# Minibinder variants against a stress-response A/B barrel protein

The target was a stress-response A/B barrel domain-containing protein from leotiomyceta.

Target sequence: MTTTGVMHLVLFKLKDSLTEEQVKEFCDDMLALKSLCVHHETREPYIINSSGGRDNSPEGAQGGFTHGFVVEFSNEEQRDYYVFKDPAHQAFVKKNSPRFDDVRVLDYTKSVY

Starting binder: GESAEQILDRLLGRIYEMVDEGASYDDFAALLAQAERELAENAGDPDKVINLKYIIFVLQQVLKHLREDGYVNRRILDAIAFF

Here is the predicted structure of the unmutated complex.
């Protein structure tokens, strides 16, 4: 590998008012992006890995965020395409944003401190 | 009237202009109230409802940043709108 991977971390504070079905739908939508997001030039999926879940930290330092997800890309260009251009991601954002009270994003390139 | 996409473009574009202009908390609160009125007025159109609820979320996040951090800028707005 000639490039260092880029990690995209997103914390979501889901509204208390959501039903269990709505929470499940959000989680399913988020995880489905790995297969739905294809790059316009290659027409191929480009998300290396995606995982996430409900907070279960014992310290209580999560700041009220309820769920965390991690999305891995091969490089910054693919991360930028995901964030700003990918229509499946844009649809996910529009559909699911009313379900959140807060969102936080932190990105890093692996091994860059 | 306006289509759902035209509503989205108008309101999101206005939010971006207001962030670039350094608009006040009260200016954004007024736009939030406007978006909430438009949502009530368009409750029968599912595509408009989706787009207006998204706009309301973006405005709520802008107001939260202004209240808690004292500022909002283009980078923060991009993260709110395109996470």
């Amino acid at each position: 590998m000639t490039t260092t991977g880029v990690m995209h971390l997103v914390l979501f504070k889901l509204k208390d008012s959501l039903t269990e079905e709505q929470v499940k739908e959000f989680c399913d939508d988020m995880l489905a992006l790995k297969s739905l997001c294809v790059h316009h030039e290659t027409r191929e999926p480009y998300i290396i890995n995606s995982s996430g879940g409900r907070d279960n930290s014992p310290e209580g330092a999560q700041g009220g965020f309820t769920h965390g997800f991690v999305v891995e890309f091969s490089n910054e260009e693919q991360r930028d395409y995901y964030v700003f251009k990918d229509p499946a991601h844009q649809a996910f954002v529009k559909k699911n944003s009313p379900r959140f009270d807060d969102v936080r994003v932190l990105d890093y390139t692996k091994s860059v401190y | 009237g306006e289509s759902a996409e035209q509503i989205l473009d108008r309101l999101l574009g206005r939010i971006y202009e207001m962030v670039d202009e350094g608009a006040s908390y009260d200016d954004f609160a007024a736009l939030l109230a406007q978006a909430e009125r438009e949502l009530a007025e368009n409750a029968g159109d599912p595509d408009k409802v989706i787009n207006l609820k998204y706009i309301i979320f973006v405005l709520q996040q802008v107001l939260k940043h202004l209240r808690e951090d004292g500022y909002v800028n283009r980078r923060i707005l991009d993260a709110i709108a395109f996470f």

All structures and outcomes here were computed predictions, not laboratory measurements.

## Round 1: Glu68 to Phe

Scoring the swap of binder Glu68 to Phe suggested poorer binding than the starting design, which remained the reference, meaning the best design so far. Neither side chain at this helix 3 position made lasting contact with the target. One turn away, however, binder Lys64 stopped packing against target Asp102, so the cost may have been indirect.

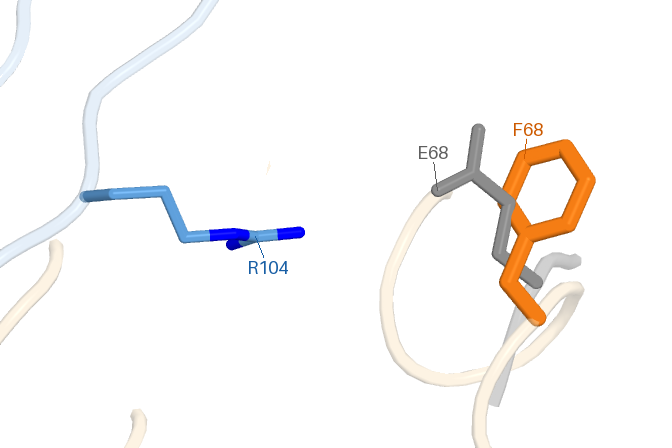
Binder Glu68 to Phe near target Arg104, with the old side chain gray, the new one orange and the target residue blue. Here and below, any dashes link polar atoms that lie close in one sampled model; a bond that most other predictions lack is treated as absent in the text.

## Round 2: Lys53 to Ile, Tyr54 to Glu, Phe57 to Thr

Relative to the reference, Lys53 to Ile, Tyr54 to Glu and Phe57 to Thr made a far poorer predicted binder and were dropped. On binder helix 3, Lys53 had rested on target Pro98, Tyr54 on target Val93 and Lys94, and Phe57 on target Ser97, Phe100 and Val103. The variant could not be placed reliably. Losing two aromatic rings probably removed much of the packing surface, though no single swap could be blamed.

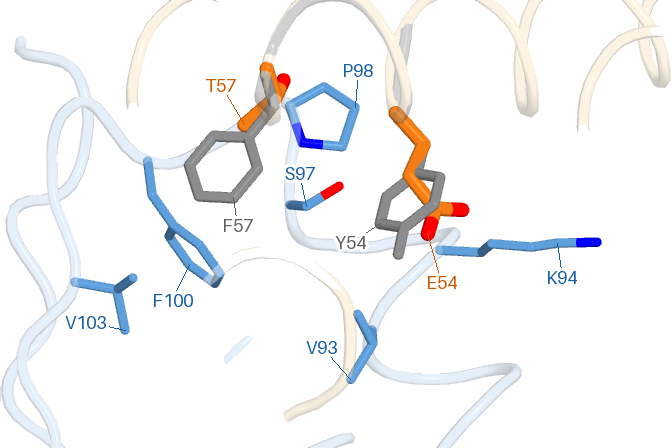
Binder Tyr54 to Glu and Phe57 to Thr, laid onto the earlier pose, with target Val93, Lys94, Ser97, Pro98, Phe100 and Val103.

## Round 3: Phe57 to Ile

With Phe57 to Ile alone, the binder was predicted to bind far less tightly, and the reference stood. The ring's packing against target Ser97, Phe100 and Val103 gave way to an uncertain binding position. Isoleucine is also hydrophobic, but smaller and branched near the backbone, suggesting that this patch needed the reach or flat face of a ring.

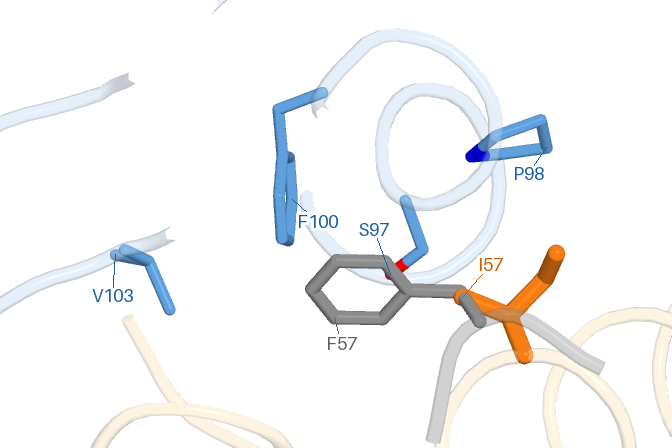
Binder Phe57 to Ile, with target Ser97, Pro98, Phe100 and Val103.

## Round 4: Glu5 to Lys, Phe57 to Tyr

Glu5 to Lys and Phe57 to Tyr left the binder's predicted hold looser than the reference's, and neither was kept. On helix 1, binder Glu5 had grazed target Lys94, whereas Lys5 found no steady partner. Binder Tyr57 still met target Ser97 and Phe100 but missed Val103. Elsewhere, binder Lys53 lost target Pro98 and binder Phe83 gained target Phe92. The added hydroxyl may have shifted the ring, although the charge reversal could also have contributed.

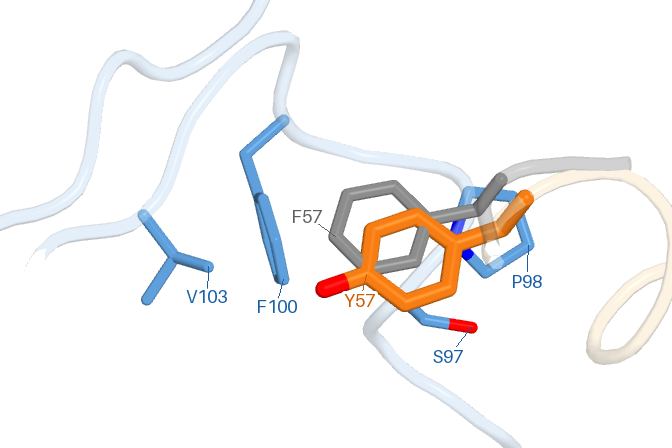
Binder Phe57 to Tyr, with target Ser97, Pro98, Phe100 and Val103.

## Round 5: Glu5 to Met, Lys53 to Tyr, Phe83 to Gln

Scoring Glu5 to Met, Lys53 to Tyr and Phe83 to Gln suggested much poorer binding, so the reference stayed. Phe83, the binder's last residue, had nestled among target Phe12, Val93, Phe100 and Val103, with backbone hydrogen bonds to target His8 and His89. No dependable complex emerged for the variant. Polar glutamine plausibly suited that hydrophobic pocket badly, but the swaps beside target Lys94 and Pro98 were not tested separately.

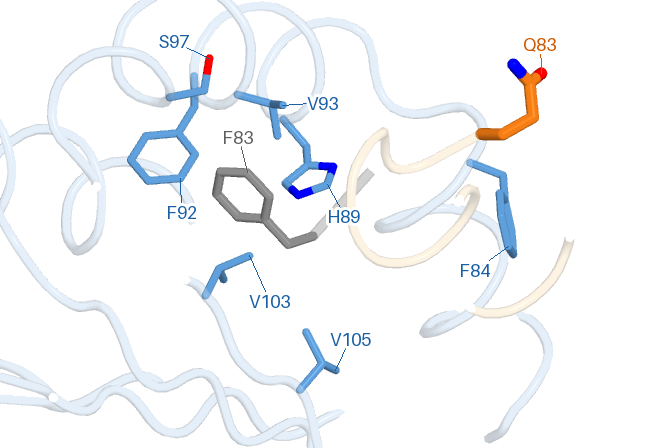
Binder Phe83 to Gln, laid onto the earlier pose, with target residues including His89, Phe92, Val93 and Val103.

## Round 6: Ile50 to Val, Phe82 to Val

Compared with the reference, Ile50 to Val and Phe82 to Val gave a much poorer predicted binder and were set aside. On helix 3, binder Val50 leaned on target Lys94, which isoleucine had only brushed. On helix 4, binder Val82 retained the ring's partners, target Val83 and Phe84, but perhaps covered them less fully. Binder Lys64 also lost its packing with target Asp102. These modest changes did not fully explain so large a drop.

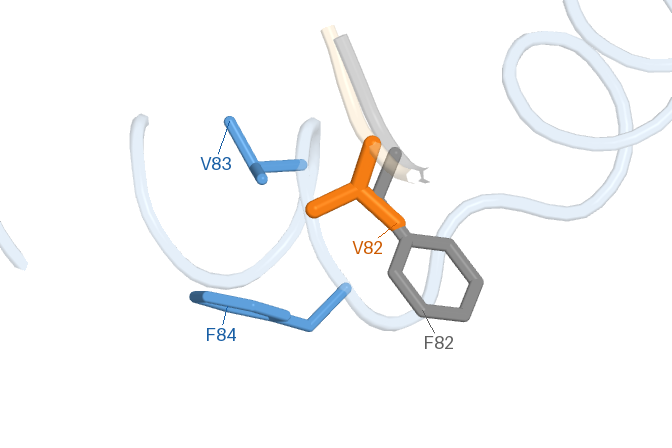
Binder Phe82 to Val, with target Val83 and Phe84.

## Round 7: Glu36 to Gln

With Glu36 to Gln, the binder was predicted to bind about as tightly as before, and the reference kept its glutamate. This helix 2 position had no stable contact with the target in either form, which probably explained why removing its charge mattered little.

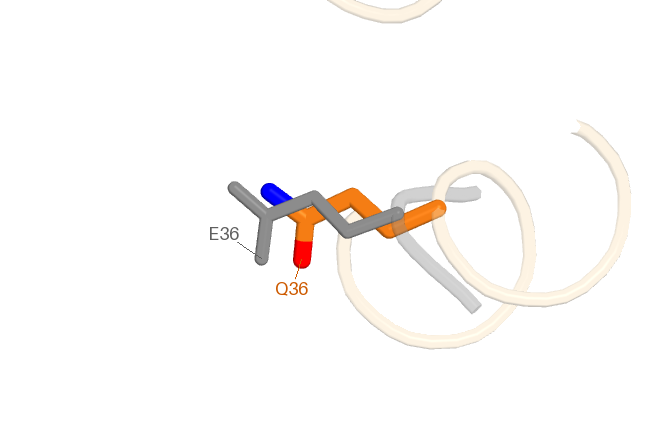
Binder Glu36 to Gln, with no target residue near enough to be drawn.

## Round 8: Gln61 to Met

Gln61 to Met left the binder's predicted hold tighter, and this variant became the reference. On helix 3, binder Gln61 had hydrogen-bonded to the backbone of target Asp101, whereas methionine packed against target Asp102. A hydrogen bond near the surface competes with water, so a flexible nonpolar chain lying along the target strand may have been worth more.

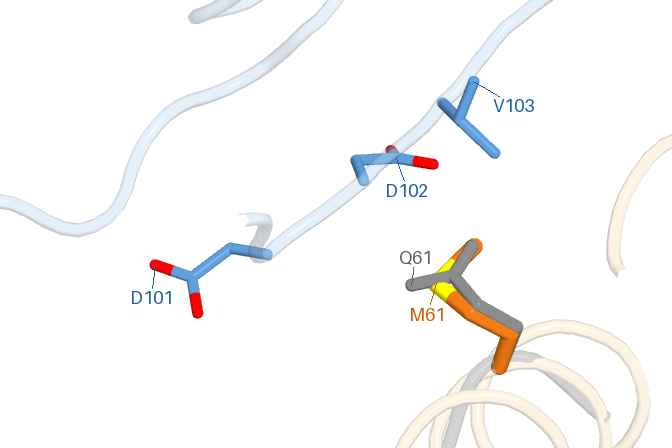
Binder Gln61 to Met, with target Asp101, Asp102 and Val103.

## Round 9: Lys64 to Asn, Phe82 to Asp

Scoring Lys64 to Asn with Phe82 to Asp suggested far poorer binding, and both were discarded. Binder Lys64 had packed against target Asp102 and formed a salt bridge with it, while binder Phe82 had covered target Val83 and Phe84. The variant's placement was unreliable. Either loss could have mattered, since asparagine cannot form the salt bridge and aspartate would bring a charge to a nonpolar patch.

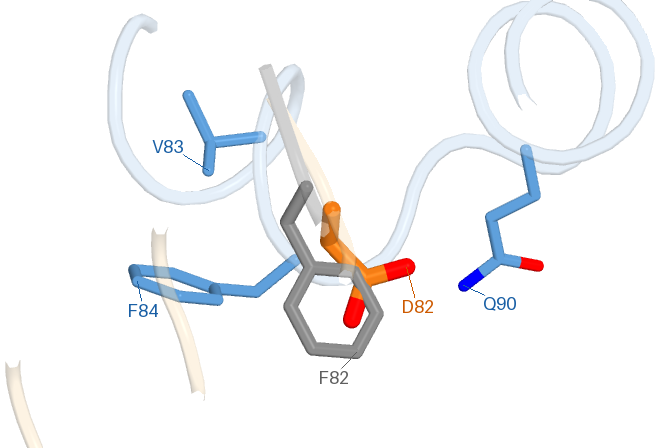
Binder Phe82 to Asp, with target Val83, Phe84 and Gln90.

## Round 10: Asp78 to Val, Phe83 to Tyr

Relative to the reference, Asp78 to Val and Phe83 to Tyr made a far poorer predicted binder and were not retained. On helix 4, binder Val78 touched target Phe84 as aspartate had. Binder Tyr83 stayed in the pocket and kept the backbone bond to target His8, but exchanged target Val10 for Phe92 and hydrogen-bonded to target Ser97. Burying a hydroxyl may have cost more than that bond repaid, though the valine's share was unknown.

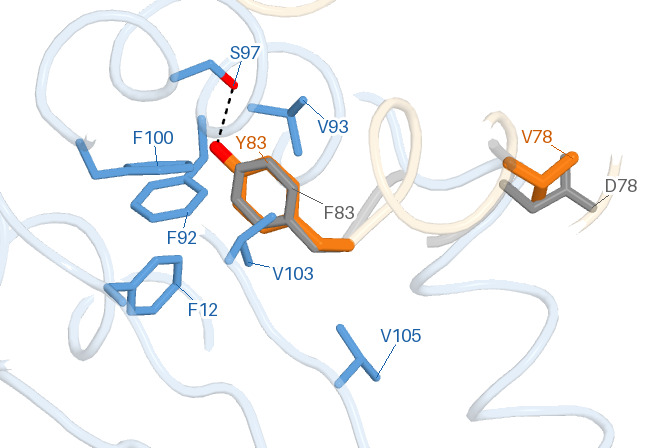
Binder Phe83 to Tyr and Asp78 to Val, with target residues including Phe12, Phe92, Val93, Ser97, Phe100 and Val103.

## Round 11: Ile50 to Thr, Ile80 to Val

With Ile50 to Thr and Ile80 to Val, the binder was predicted to bind more tightly, and both joined Met61 in the reference. Binder Thr50 lay against target Lys94, as Ile50 had in the preceding reference. On helix 4, binder Val80 settled onto target Val103, which isoleucine had scarcely reached. The shorter side chain may have let the helix sit more snugly, but neither swap was isolated.

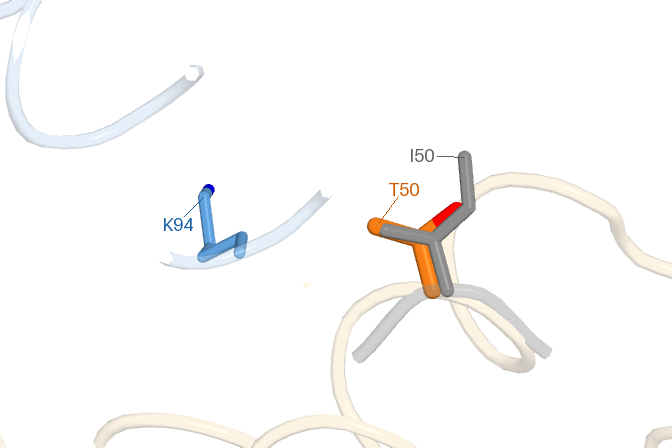
Binder Ile50 to Thr, with target Lys94.

## Round 12: Asn51 to Leu, Phe57 to Arg, Phe82 to Leu

Asn51 to Leu, Phe57 to Arg and Phe82 to Leu left the predicted hold far looser, and the reference was unchanged. Binder Asn51, on helix 3, had only skimmed target Lys94, while the two rings had engaged target Ser97 and Phe100, and Val83 and Phe84, respectively. The variant had no trustworthy binding arrangement. A charge at the largely nonpolar site of binder residue 57 was one likely cause, and the loss of both rings another.

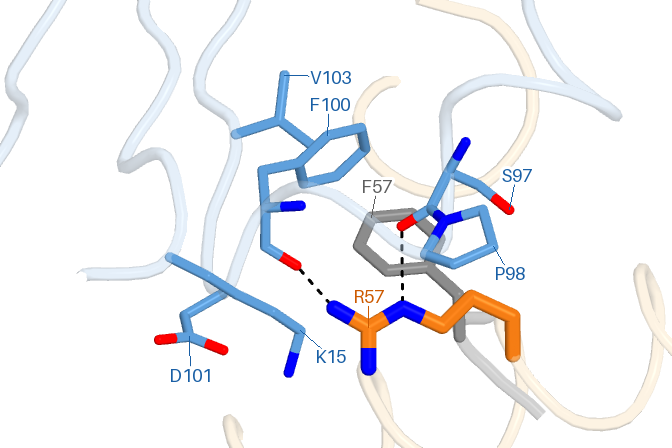
Binder Phe57 to Arg, with target Lys15, Ser97, Pro98, Phe100, Asp101 and Val103.

## Round 13: Asn51 to Ser, Phe57 to Tyr

Scoring Asn51 to Ser with Phe57 to Tyr suggested much poorer binding, and neither was carried forward. Binder Ser51 lost the faint contact with target Lys94, while binder Tyr57 kept target Ser97 and Phe100. Binder Phe83 even added a backbone hydrogen bond to target His89 and packing with target Phe92. The contacts did not explain the drop, although tyrosine at 57 had also accompanied a decline in round 4.

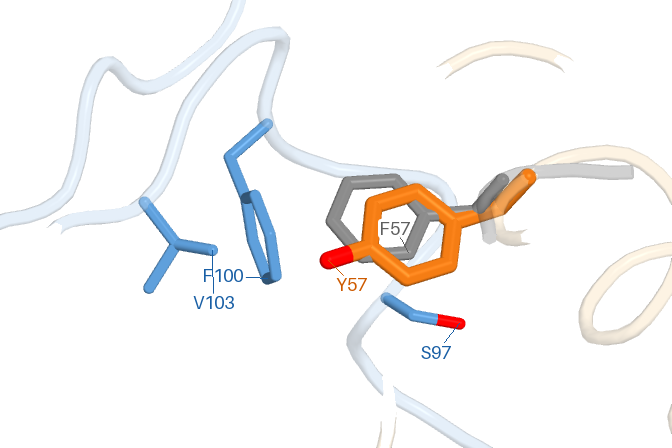
Binder Phe57 to Tyr, with target Ser97, Phe100 and Val103.

## Round 14: Tyr54 to Trp, Lys64 to Tyr

Against the reference, Tyr54 to Trp and Lys64 to Tyr produced a far poorer predicted binder and were dropped. Binder Tyr54 had lain across target Val93 and Lys94, and binder Lys64 had paired with target Asp102. The new complex was too uncertain for contacts to be assigned. Tryptophan may have been too bulky against the target helix, and tyrosine at 64 lacked the charge for a salt bridge.

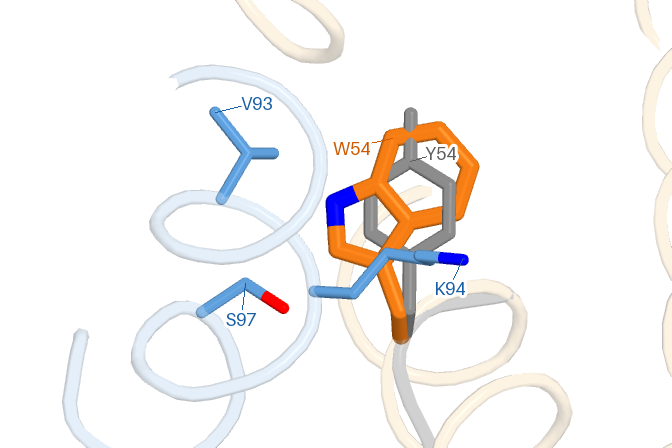
Binder Tyr54 to Trp, laid onto the earlier pose, with target Val93, Lys94 and Ser97.

## Round 15: Tyr54 to Arg, Phe57 to Gln, Val80 to Arg

With Tyr54 to Arg, Phe57 to Gln and Val80 to Arg, the binder was predicted to bind far less tightly, so the reference stood. The old side chains had together covered target Val93, Lys94, Ser97, Phe100 and Val103, and the variant found no convincing position. Charged and polar replacements probably matched this mostly nonpolar surface poorly, and binder Arg54 may also have been repelled by target Lys94.

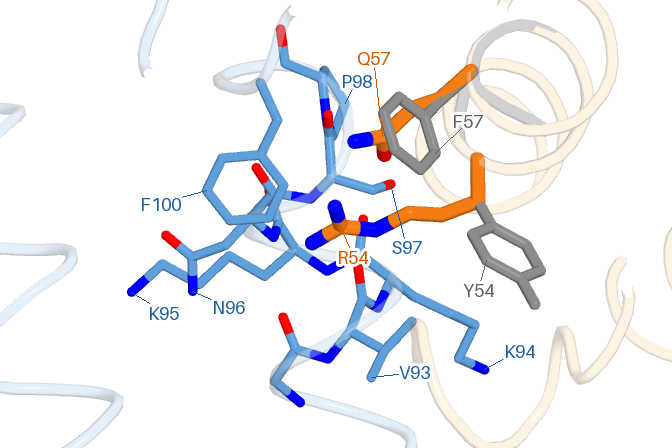
Binder Tyr54 to Arg and Phe57 to Gln, laid onto the earlier pose, with target residues including Val93, Lys94, Ser97 and Phe100.

## Round 16: Met61 to Gln, Val80 to Ile, Phe82 to His

Met61 to Gln, Val80 to Ile and Phe82 to His left the predicted hold looser than the reference's, and none was kept. Binder Gln61 traded packing against target Asp101 and Asp102 for a hydrogen bond to the Asp101 backbone, and binder Ile80 only grazed target Val103. Binder His82 retained target Val83 and Phe84. Elsewhere, binder Phe57 gained target Val103 and binder Phe83 gained target Val10. Reversing two retained swaps could have explained the decline, leaving histidine's effect unresolved.

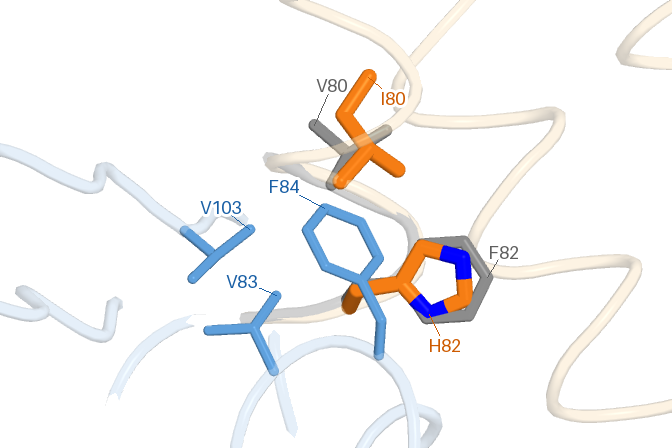
Binder Phe82 to His and Val80 to Ile, with target Val83, Phe84 and Val103.

## Round 17: Phe57 to Leu

Scoring Phe57 to Leu suggested far poorer binding, and phenylalanine stayed. The ring had rested against target Ser97 and Phe100, whereas the leucine variant could not be positioned with confidence. Like isoleucine in round 3, leucine was tested alone, strengthening the inference that hydrophobicity without the ring's size and shape was insufficient.

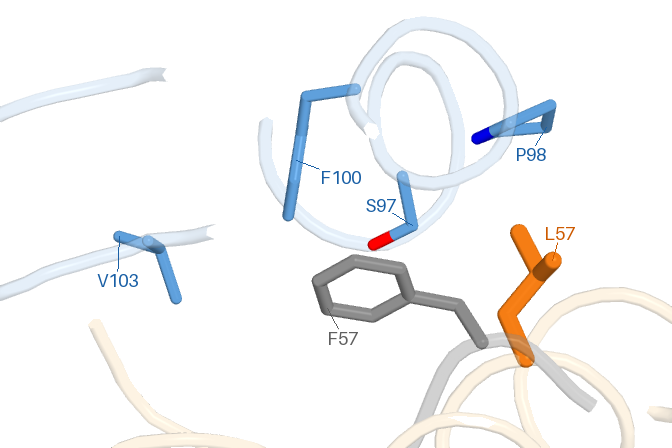
Binder Phe57 to Leu, with target Ser97, Pro98, Phe100 and Val103.

## Round 18: Asp27 to Glu, Tyr54 to His, Phe82 to His

Relative to the reference, Asp27 to Glu, Tyr54 to His and Phe82 to His made a better predicted binder, which became the new reference. Binder residue 27, on helix 2, had no steady target contact either way. Binder His54 gave up target Val93, kept Lys94 and hydrogen-bonded to Ser97. Binder His82 still covered target Val83 and Phe84 and added a backbone hydrogen bond to target His89, while binder Phe57 regained target Val103. The compact rings may have preserved packing while allowing new polar contacts, but no one swap could be credited.

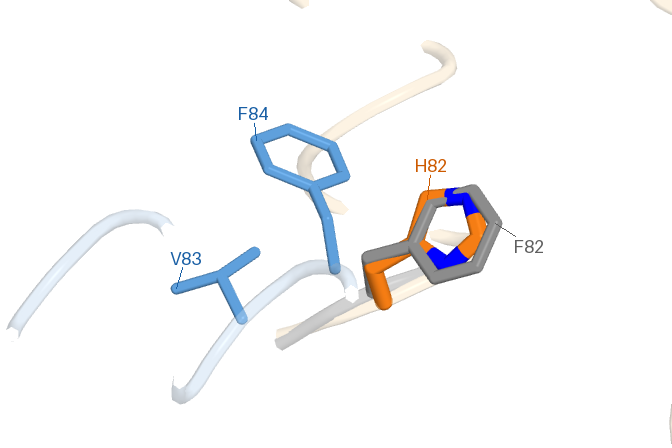
Binder Phe82 to His, with target Val83 and Phe84.

## Round 19: His54 to Phe, Asp78 to Arg

With His54 to Phe and Asp78 to Arg, the binder was predicted to bind less tightly, and neither was kept. Binder Phe54 lay against target Val93 and Lys94 but could not hydrogen-bond to target Ser97. Binder Arg78 still touched target Phe84. Binder Phe57 lost target Val103, and binder His82 lost its backbone bond to target His89. His54 may have helped seat the wider interface, though the charge reversal at 78 could also have disturbed it.

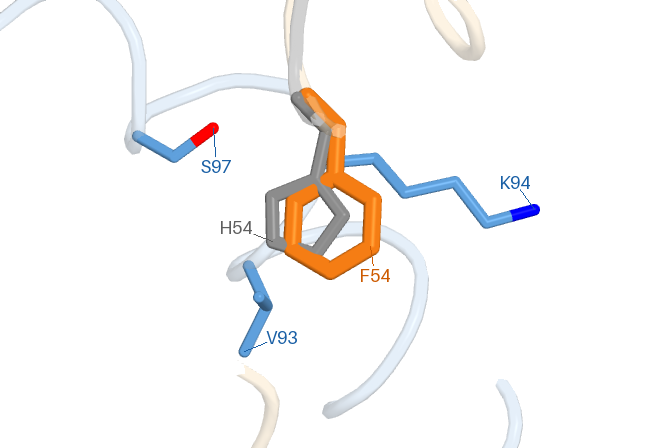
Binder His54 to Phe, with target Val93, Lys94 and Ser97.

## The best design

The round 18 variant was the best overall, with far better predicted binding than the start and a confidently modelled interface. It carried Asp27 to Glu, Ile50 to Thr, Tyr54 to His, Gln61 to Met, Ile80 to Val and Phe82 to His.

Final binder: GESAEQILDRLLGRIYEMVDEGASYDEFAALLAQAERELAENAGDPDKVTNLKHIIFVLQMVLKHLREDGYVNRRILDAVAHF

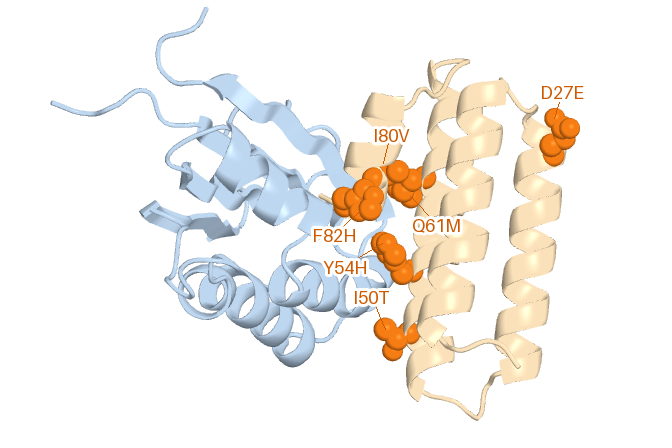
The final complex, with the target pale blue, the binder pale orange and the side chains that differ from the start as orange spheres.

## What this target wanted from a binder

The predictions favored an interface built from binder helices 3 and 4 and the chain's end, anchored by two phenylalanines. Binder Phe57, against target Ser97, Phe100 and Val103, had the clearest support, because single swaps to isoleucine and leucine were both very costly. Binder Phe83 filled the pocket lined by target Phe12, Val93, Phe100 and Val103, though it was only replaced alongside other swaps.

Along the target strand, the predictions favored methionine over glutamine at binder position 61 and a lysine at 64 to pair with target Asp102. Evidence from combined swaps supported compact side chains elsewhere: threonine at 50 against target Lys94, valine at 80 against target Val103, a small hydrogen-bonding ring at 54 for target Ser97, and histidine or phenylalanine at 82 over target Val83 and Phe84.

The predictions disfavored variants with anything but phenylalanine at binder positions 57 or 83, even tyrosine, among the residues tried. They also disfavored combinations that removed the ring at 82 or the positive charge at 64, or put a charged or very bulky side chain at 54.